Designing a nanobody against an ACT domain-containing protein

The target is an ACT domain-containing protein from Pelorhabdus rhamnosifermentans, and the sequence used may represent one domain of it.

Target sequence: MKEQLCMIVENQPNVLLRVFRLLARYGLNVDSLSVISTPDRRLLEITLIAEEESVNQQLVKMLHKLIEVVEVKLTGNQVFQKI

Starting nanobody: EVQLQASGGGLVQAGGSLRLSCAASGRTSNLLQTAWFRQAPGKEREFVTAISLSDGWTSYTDSVKGRFTISRDNAKNTVYLEMNSLKPEDTAVYYCATGRTVSKYEPYDESKYDYWGQGTQVTVSS

Structure prediction before any mutation:
Amino acid sequence: MKEQLCMIVENQPNVLLRVFRLLARYGLNVDSLSVISTPDRRLLEITLIAEEESVNQQLVKMLHKLIEVVEVKLTGNQVFQKI
Amino acid sequence: EVQLQASGGGLVQAGGSLRLSCAASGRTSNLLQTAWFRQAPGKEREFVTAISLSDGWTSYTDSVKGRFTISRDNAKNTVYLEMNSLKPEDTAVYYCATGRTVSKYEPYDESKYDYWGQGTQVTVSS
């Protein structure tokens, strides 16, 4: 089963490096990853898809502790449809 | 889906205490934050307190700080609200709400909560 994790982070220097280093530390096997800036470019919307069992409360806890991370959302066990 | 059962309300004298419970059942593994809201007759629903289910961080509205304590028992999928030094203005229906979003700065935003309990009445007499 796949899980989607969405994050809103402040667009600060090296924030992507800090996020990705944390993901790698927790051994997350990412199927897909997108990073899109908001229209005002102050925030980044990060969406990743990975195996459900690898996206857990400990990972969310550590991501939420990063000062730049404003919000973390899990979308649940859903089958994603291609458009 | 997730079902929430709020309980523990009742009638209490001013200065008294109550403990509310919010038990979650169903697909609870992805829940990240739980909050209590309240609605007094004729008023809009307002934020009371929230707890992050992942790290235990808490937030309280100013009027309840020092009197109310939110806590969690993740093993039982239950969040508690200990209410002490109750005042008549605390009289309301108390709703618990939970969801798959944890937000540092806007725990009061009702749109962050996907599932809502039916509420439990708290009445504080003078």

The site on the target combines a helical surface (Q57, V60, K61, H64, K65), a loop (L66, I67, V69) and a strand (V70 to L74), with E3 and E10 on strands nearby. The 126-residue nanobody meets it through its three binding loops, CDR1, CDR2 and CDR3. Numbering is sequential along each chain and follows no antibody scheme. Every mutation is made in the binder, on the best design so far. All structures and binding outcomes here are computed, not measured.

Q: Does K112F reduce the binder's predicted hold on the target?

A: Yes, the hold is reduced, and K112 stays. This CDR3 lysine forms a salt bridge with the target's E71. Phenylalanine has no charge to offer the glutamate, which may be why the variant cannot be placed on the target with confidence.

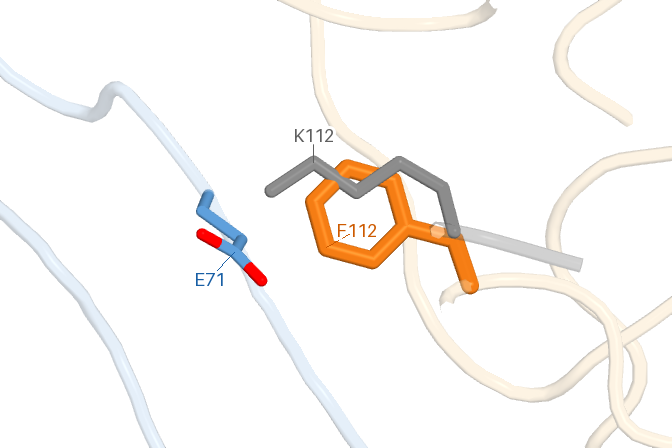
K112F near the target's E71, with the old side chain gray, the new one orange and target residues blue. Here and below, any dashes link polar atoms that lie close in one sampled model; the text follows the consensus of the predictions, so the two can differ.

Q: Is predicted binding impaired by S103T?

A: No, it is enhanced, and T103 is carried forward. The CDR3 serine rests against the target's E71; threonine keeps that contact and adds a hydrogen bond to it. Both have a hydroxyl, but threonine's branched side chain favors an extended backbone and may hold the hydroxyl in a more useful position.

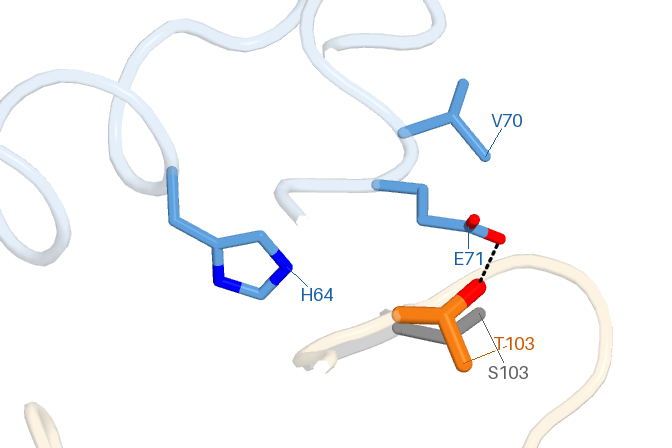
S103T with the target's H64, V70 and E71.

Q: Would the Y105I variant be expected to bind more weakly or more strongly than the best design so far?

A: Probably neither; the two are roughly equal, and Y105 stays. Tyrosine and isoleucine at this CDR3 position both lie against the target's V70, so the contact does not seem to need an aromatic ring.

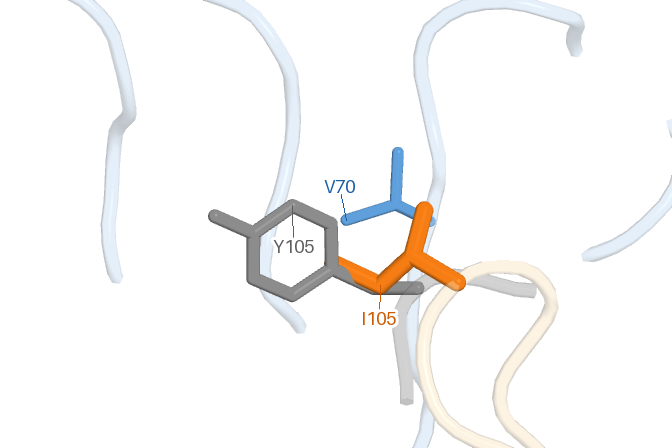
Y105I beside the target's V70.

Q: Does T101R loosen the modelled grip on the target?

A: Yes, the grip loosens, and the mutation is dropped. T101 in CDR3 sits against the target's E71 and K73, whereas the arginine variant finds no reliable placement. A positive charge might suit E71, but it would also neighbor K73, and a long, flexible side chain may fit less well than compact threonine.

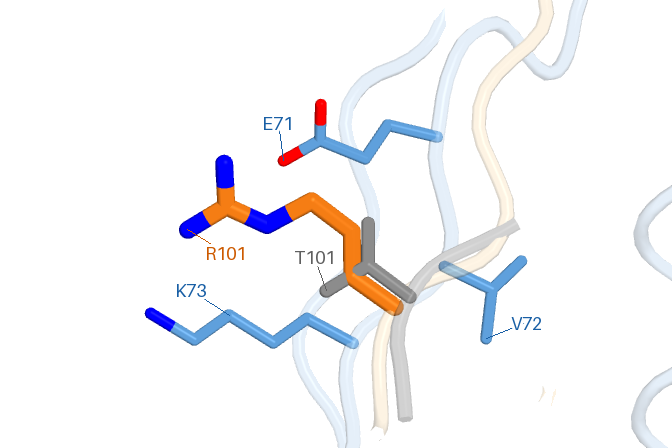
T101R with the target's E71, V72 and K73.

Q: Does L53T+D55L+R100K impair predicted binding?

A: Yes, severely, and none of the three is kept. In CDR2, L53 only grazes the target's Q57, while D55 lies against its K61. In CDR3, R100 leans on the target's L74 and pairs with it backbone to backbone. The variant's position on the target is uncertain. Removing an acid beside a lysine could be costly, but no single mutation can be blamed.

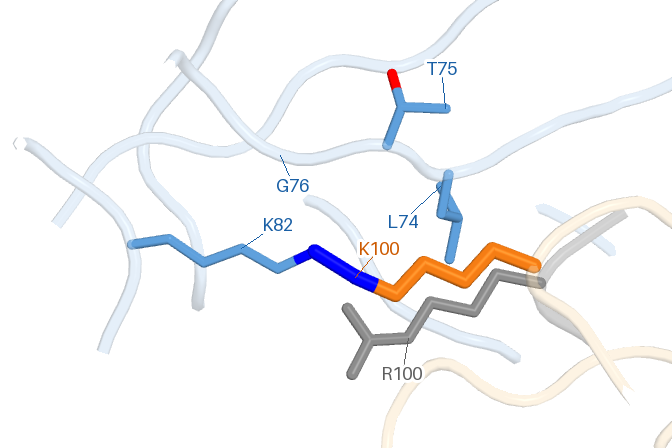
R100K with the target's L74, T75, G76 and K82.

Q: With Y105F, should binding be weaker or stronger than in the best design so far?

A: It is predicted to be about equal, so tyrosine remains. Phenylalanine covers the target's V70 as tyrosine does. Together with the isoleucine result, this suggests that the contact relies on nonpolar surface and that the hydroxyl adds little.

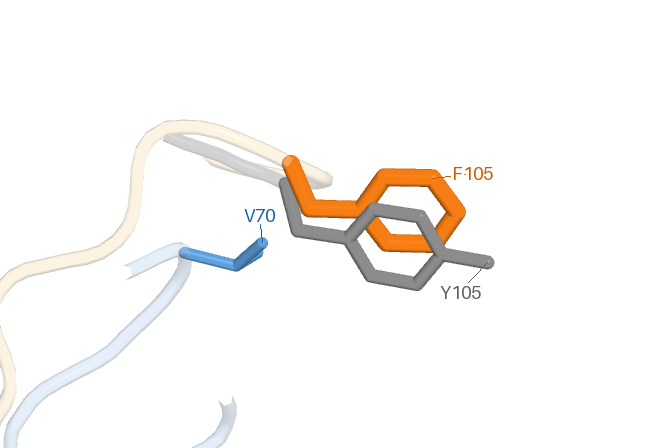
Y105F beside the target's V70.

Q: Does L32Y+V102F+T103S lessen the computed hold?

A: Yes, by a wide margin, and the variant is set aside. L32 in CDR1 contacts the target's V60 and L74. V102 in CDR3 contacts the target's H64 and V72 and shares backbone hydrogen bonding with V72. No dependable complex emerges after the change. Aromatic rings may crowd these hydrophobic spots, and T103S undoes the earlier gain at the target's E71, but their shares of the loss cannot be separated.

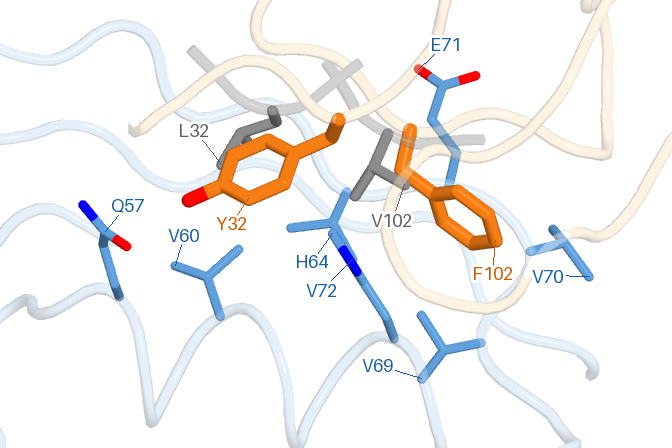
V102F and L32Y with target residues including V60, H64 and V72.

Q: Is modelled binding harmed by L32S?

A: Yes, badly, so L32 stays. Leucine spans the target's V60 on the helix and L74 on the strand, while the serine variant has no trustworthy placement. A small polar residue would leave this nonpolar patch poorly covered. Because the mutation stands alone, it points directly to the importance of this leucine.

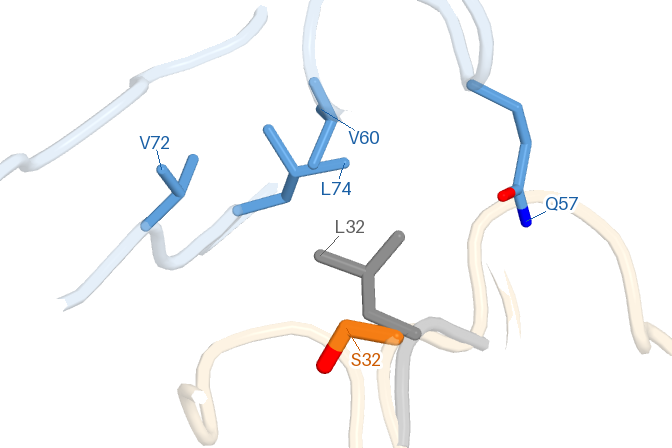
L32S, laid onto the earlier design's pose, with the target's Q57, V60, V72 and L74.

Q: Would T101A+K104R+Y105F be predicted to bind more weakly or more strongly than the best design so far?

A: Much more weakly, and it is discarded. K104 in CDR3 hydrogen-bonds to the backbone of the target's H64, L66 and V69, and its own backbone pairs with the target's V70. The variant cannot be positioned reliably. Y105F is neutral alone, so suspicion falls on the other mutations: alanine offers less surface to the target's E71 and K73, and arginine's broad tip may not fit where lysine's does.

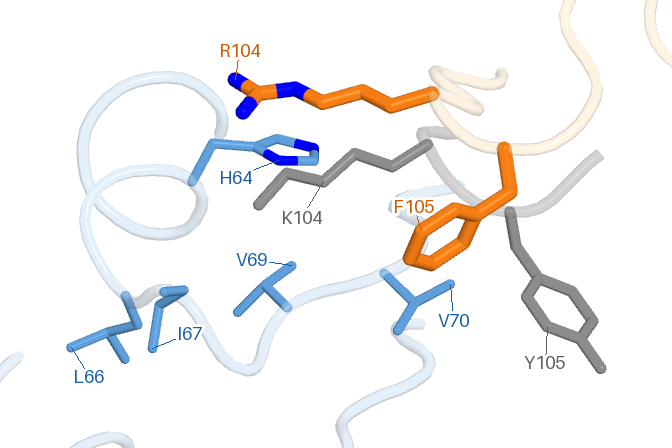
K104R and Y105F with the target's H64, L66, I67, V69 and V70.

Q: Does K104I reduce the predicted hold on the target?

A: Yes, greatly, and K104 is retained. Lysine reaches backbone groups of the target's H64, L66 and V69, where the helix gives way to a loop. Carbonyl oxygens at the end of a helix are natural partners for a positive amino group. Isoleucine can supply neither charge nor side-chain hydrogen bonds, which plausibly explains why no convincing complex forms.

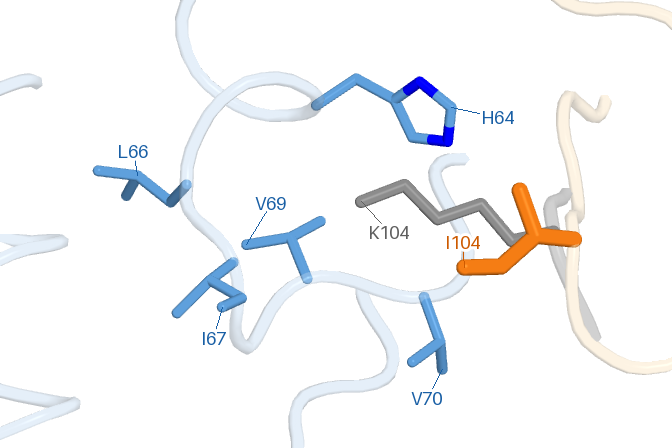
K104I with the target's H64, L66, I67, V69 and V70.

Q: Is computed binding impaired by L32M+R100W+T103R?

A: Yes, heavily, and all three are left behind. The mutations alter the leucine against the target's V60 and L74, the arginine beside L74, and the threonine bonded to E71. Each brings a different shape, and the binder's placement becomes doubtful. With so much changed at once, the cause remains open.

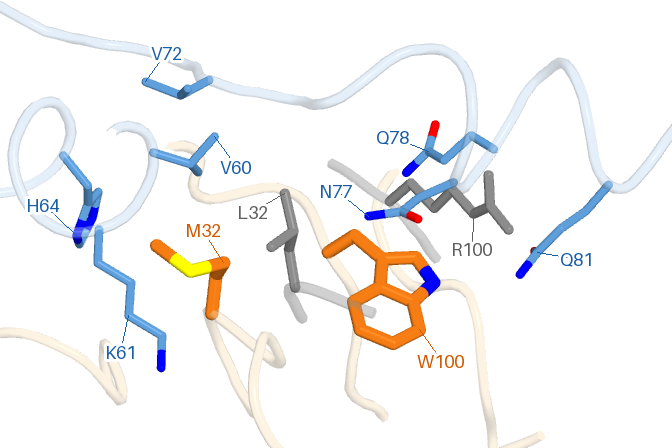
R100W and L32M with target residues including V60, H64, V72 and Q78.

Q: Is T103K likely to bind more weakly or more strongly than the best design so far?

A: Far more weakly, by prediction, so T103 stays. Lysine might seem a good partner for the target's E71, yet threonine's packing and hydrogen bond give way to a model with no settled binding position. This spot appears to suit a short hydroxyl-bearing residue, and opposite charge alone is not enough.

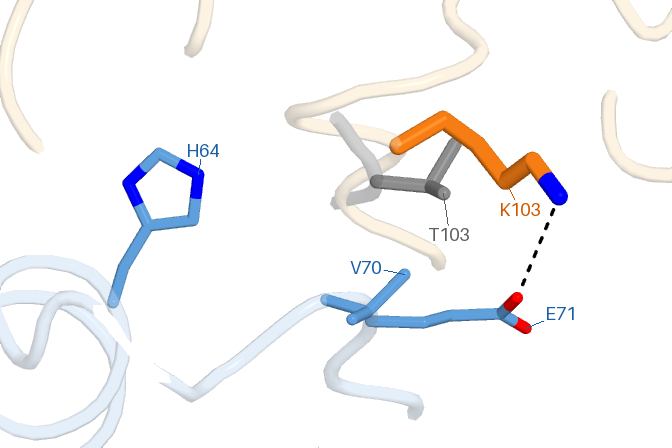
T103K with the target's H64, V70 and E71.

Q: Does L31V slacken the modelled hold?

A: No, the hold is essentially unaffected, and L31 remains. This CDR1 residue hydrogen-bonds to the target's Q57 through its backbone, which valine does too. Elsewhere, the binder's D55 gains contact with the target's K65, and its K112 loses some packing against E71, with no clear net effect.

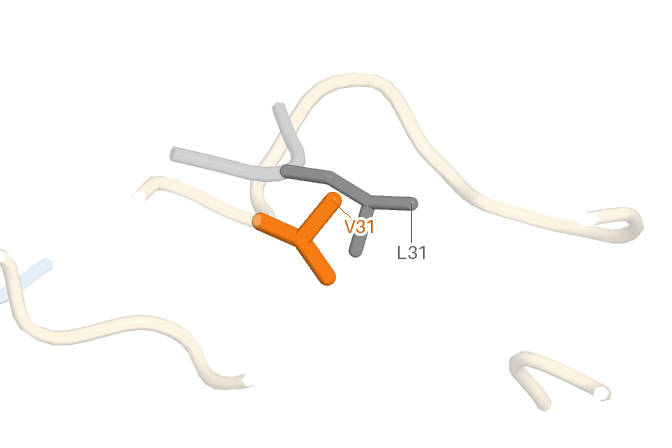
L31V, with no target residue close enough to be drawn.

Q: Does predicted binding suffer with T101S?

A: Yes, it suffers, and T101 is kept. Serine preserves the hydroxyl but lacks the methyl group of the threonine lying against the target's E71 and K73, and the resulting placement is uncertain. Since larger arginine and smaller serine both do worse, threonine's compact, branched shape seems to matter.

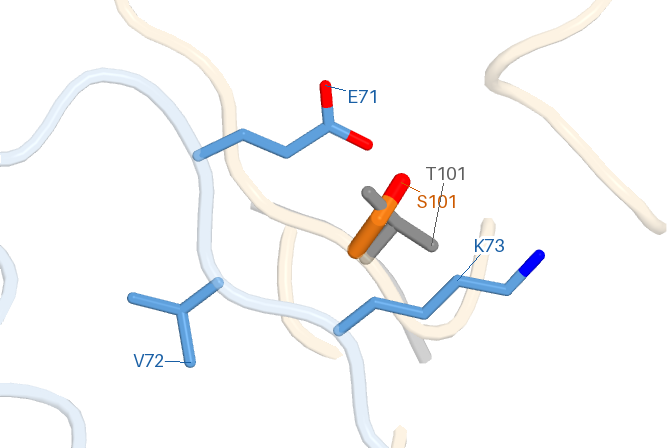
T101S with the target's E71, V72 and K73.

Q: Would W57S be expected to bind more weakly or more strongly than the best design so far?

A: Much more strongly, and S57 is carried forward. Neither tryptophan nor serine at this CDR2 position makes steady contact with the target. The binder's K104 gains packing against the target's V69, but the contacts do not explain so large an improvement. Removing a bulky ring may let the loops settle differently.

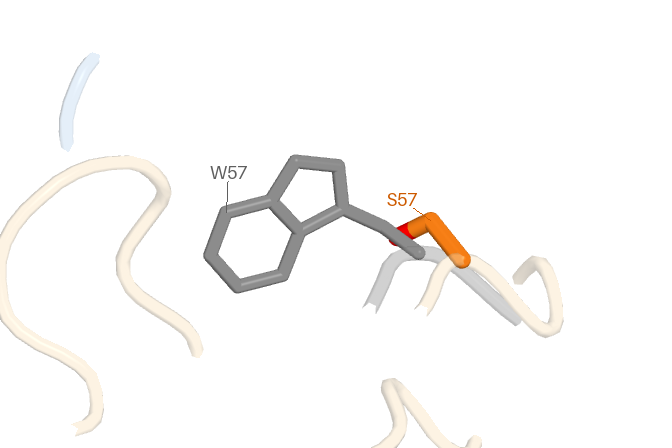
W57S, with no target residue near enough to be drawn.

Q: Does S52G+Y105R+E106K reduce the predicted hold?

A: No, the hold becomes firmer, and all three are carried forward. R105 still lies against the target's V70 and adds a salt bridge with its E10, a job suited to arginine's nonpolar stem and charged tip. Binder positions 52 in CDR2 and 106 in CDR3 make no steady target contact before or after. The binder's S54 also gains packing on the target's Q57, and D55 gains a hydrogen bond to H64. The salt bridge is an appealing explanation, but no variant isolates it.

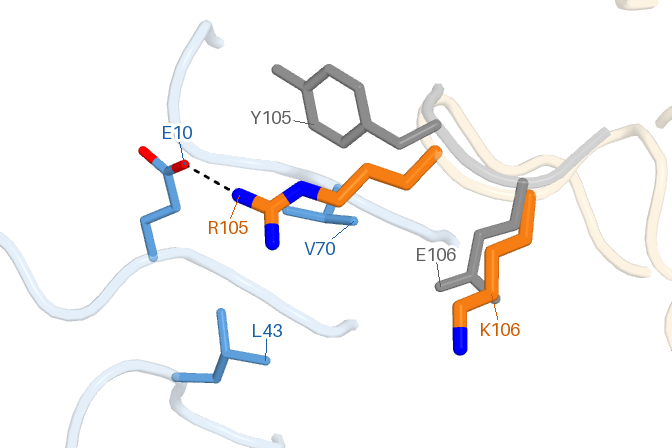
Y105R and E106K with the target's E10, L43 and V70.

Q: Is modelled binding impaired by R27L?

A: Yes, it is impaired, and R27 stays. Neither residue at this CDR1 position touches the target steadily, so the effect is probably indirect. The binder's R100 loses a hydrogen bond to the backbone of the target's L74, and its S54 trades packing against Q57 for a hydrogen bond. These shifts do not establish the cause.

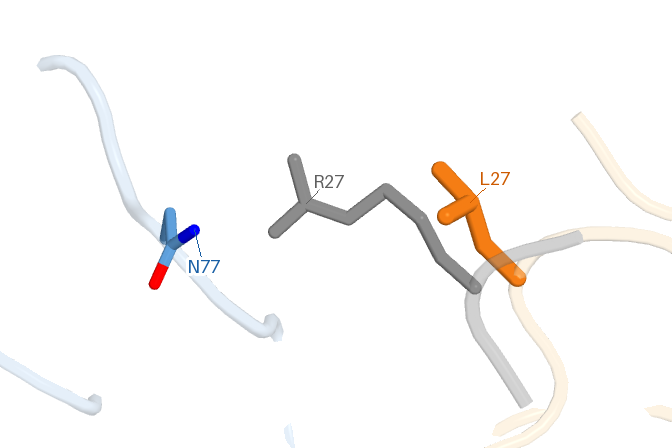
R27L near the target's N77.

Q: Should K104L bind more weakly or more strongly than the best design so far?

A: Much more weakly, according to the prediction, so lysine stays. Leucine could in principle imitate lysine's packing on the target's H64 and V69, but not its hydrogen bonds to the backbone of H64, L66 and V69. As with isoleucine, no credible placement is found, which again suggests that the amino group matters.

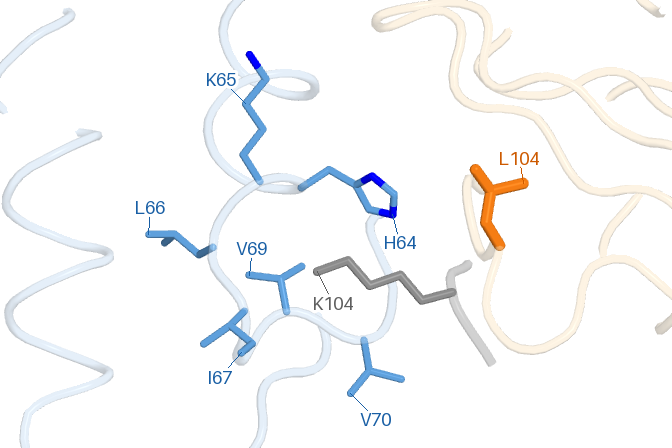
K104L with the target's H64, K65, L66, I67, V69 and V70.

Q: Does N30D+D55P+K112G weaken the computed grip?

A: Yes, sharply, and the variant is dropped. N30 in CDR1 hydrogen-bonds to the target's E3 and rests on L74, whereas aspartate puts a negative charge near that glutamate. Proline at binder position 55 loses the hydrogen bond to the target's H64 and scarcely reaches K61. Glycine at 112 gives up the salt bridge with the target's E71. The binder's S54 also loses its packing on Q57 and K61, although its L53 gains contact with V60. Each mutation has a plausible cost, and their effects are not separable.

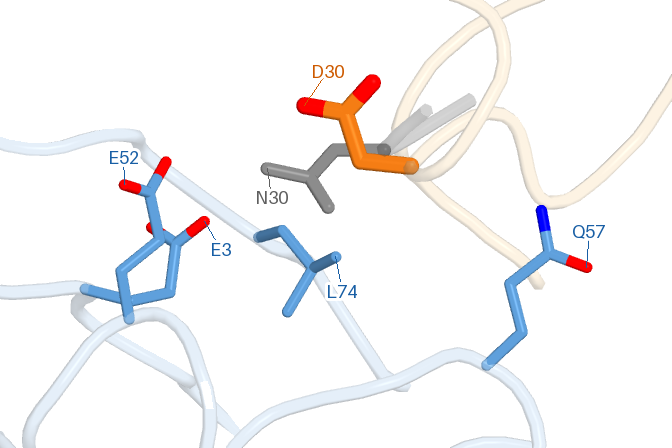
N30D with the target's E3, E52, Q57 and L74.

The best design overall carries S52G+W57S+S103T+Y105R+E106K. It is predicted to bind far better than the starting nanobody, with moderate confidence in the modelled interface.

Final nanobody: EVQLQASGGGLVQAGGSLRLSCAASGRTSNLLQTAWFRQAPGKEREFVTAIGLSDGSTSYTDSVKGRFTISRDNAKNTVYLEMNSLKPEDTAVYYCATGRTVTKRKPYDESKYDYWGQGTQVTVSS

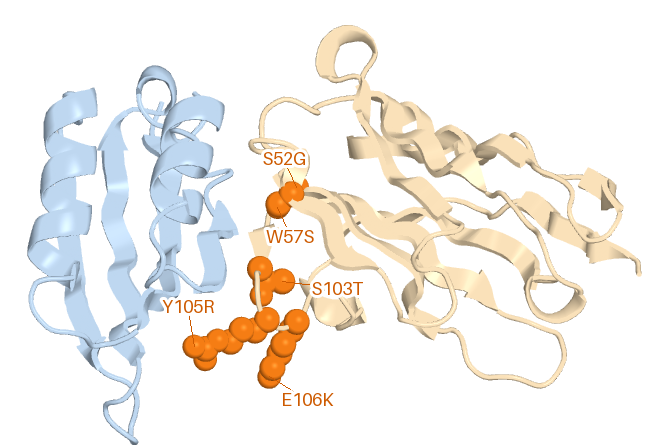
The whole final complex, with the target pale blue, the binder pale orange and side chains that differ from the start as orange spheres.

The predictions favor a CDR3 that runs along the target's strand, with the backbones of binder R100, V102 and K104 bonded to target L74, V72 and V70. Along this stretch they favor threonine at 101 and 103, beside the target's E71, and lysine at 104 to reach the backbone at the end of the helix. Valine at 102 supplies hydrophobic packing, though it is never varied alone. Position 105 accepts several side chains that cover the target's V70, and arginine there also reaches E10. Binder K112 and R100 meet the target's E71 and E3 with positive charge.

Outside CDR3, the predictions favor leucine at 32 over the target's V60 and L74, and serine over tryptophan at 57. The best design also keeps polar N30 by the target's E3 and D55 by its K61 and H64. They weigh against hydrophobic replacements for K104 or K112, long basic residues at 101 or 103, serine at 32 or 101, and, less certainly, an acid facing the target's E3. As binder positions 27 and 57 show, even residues with no steady target contact can change predicted binding.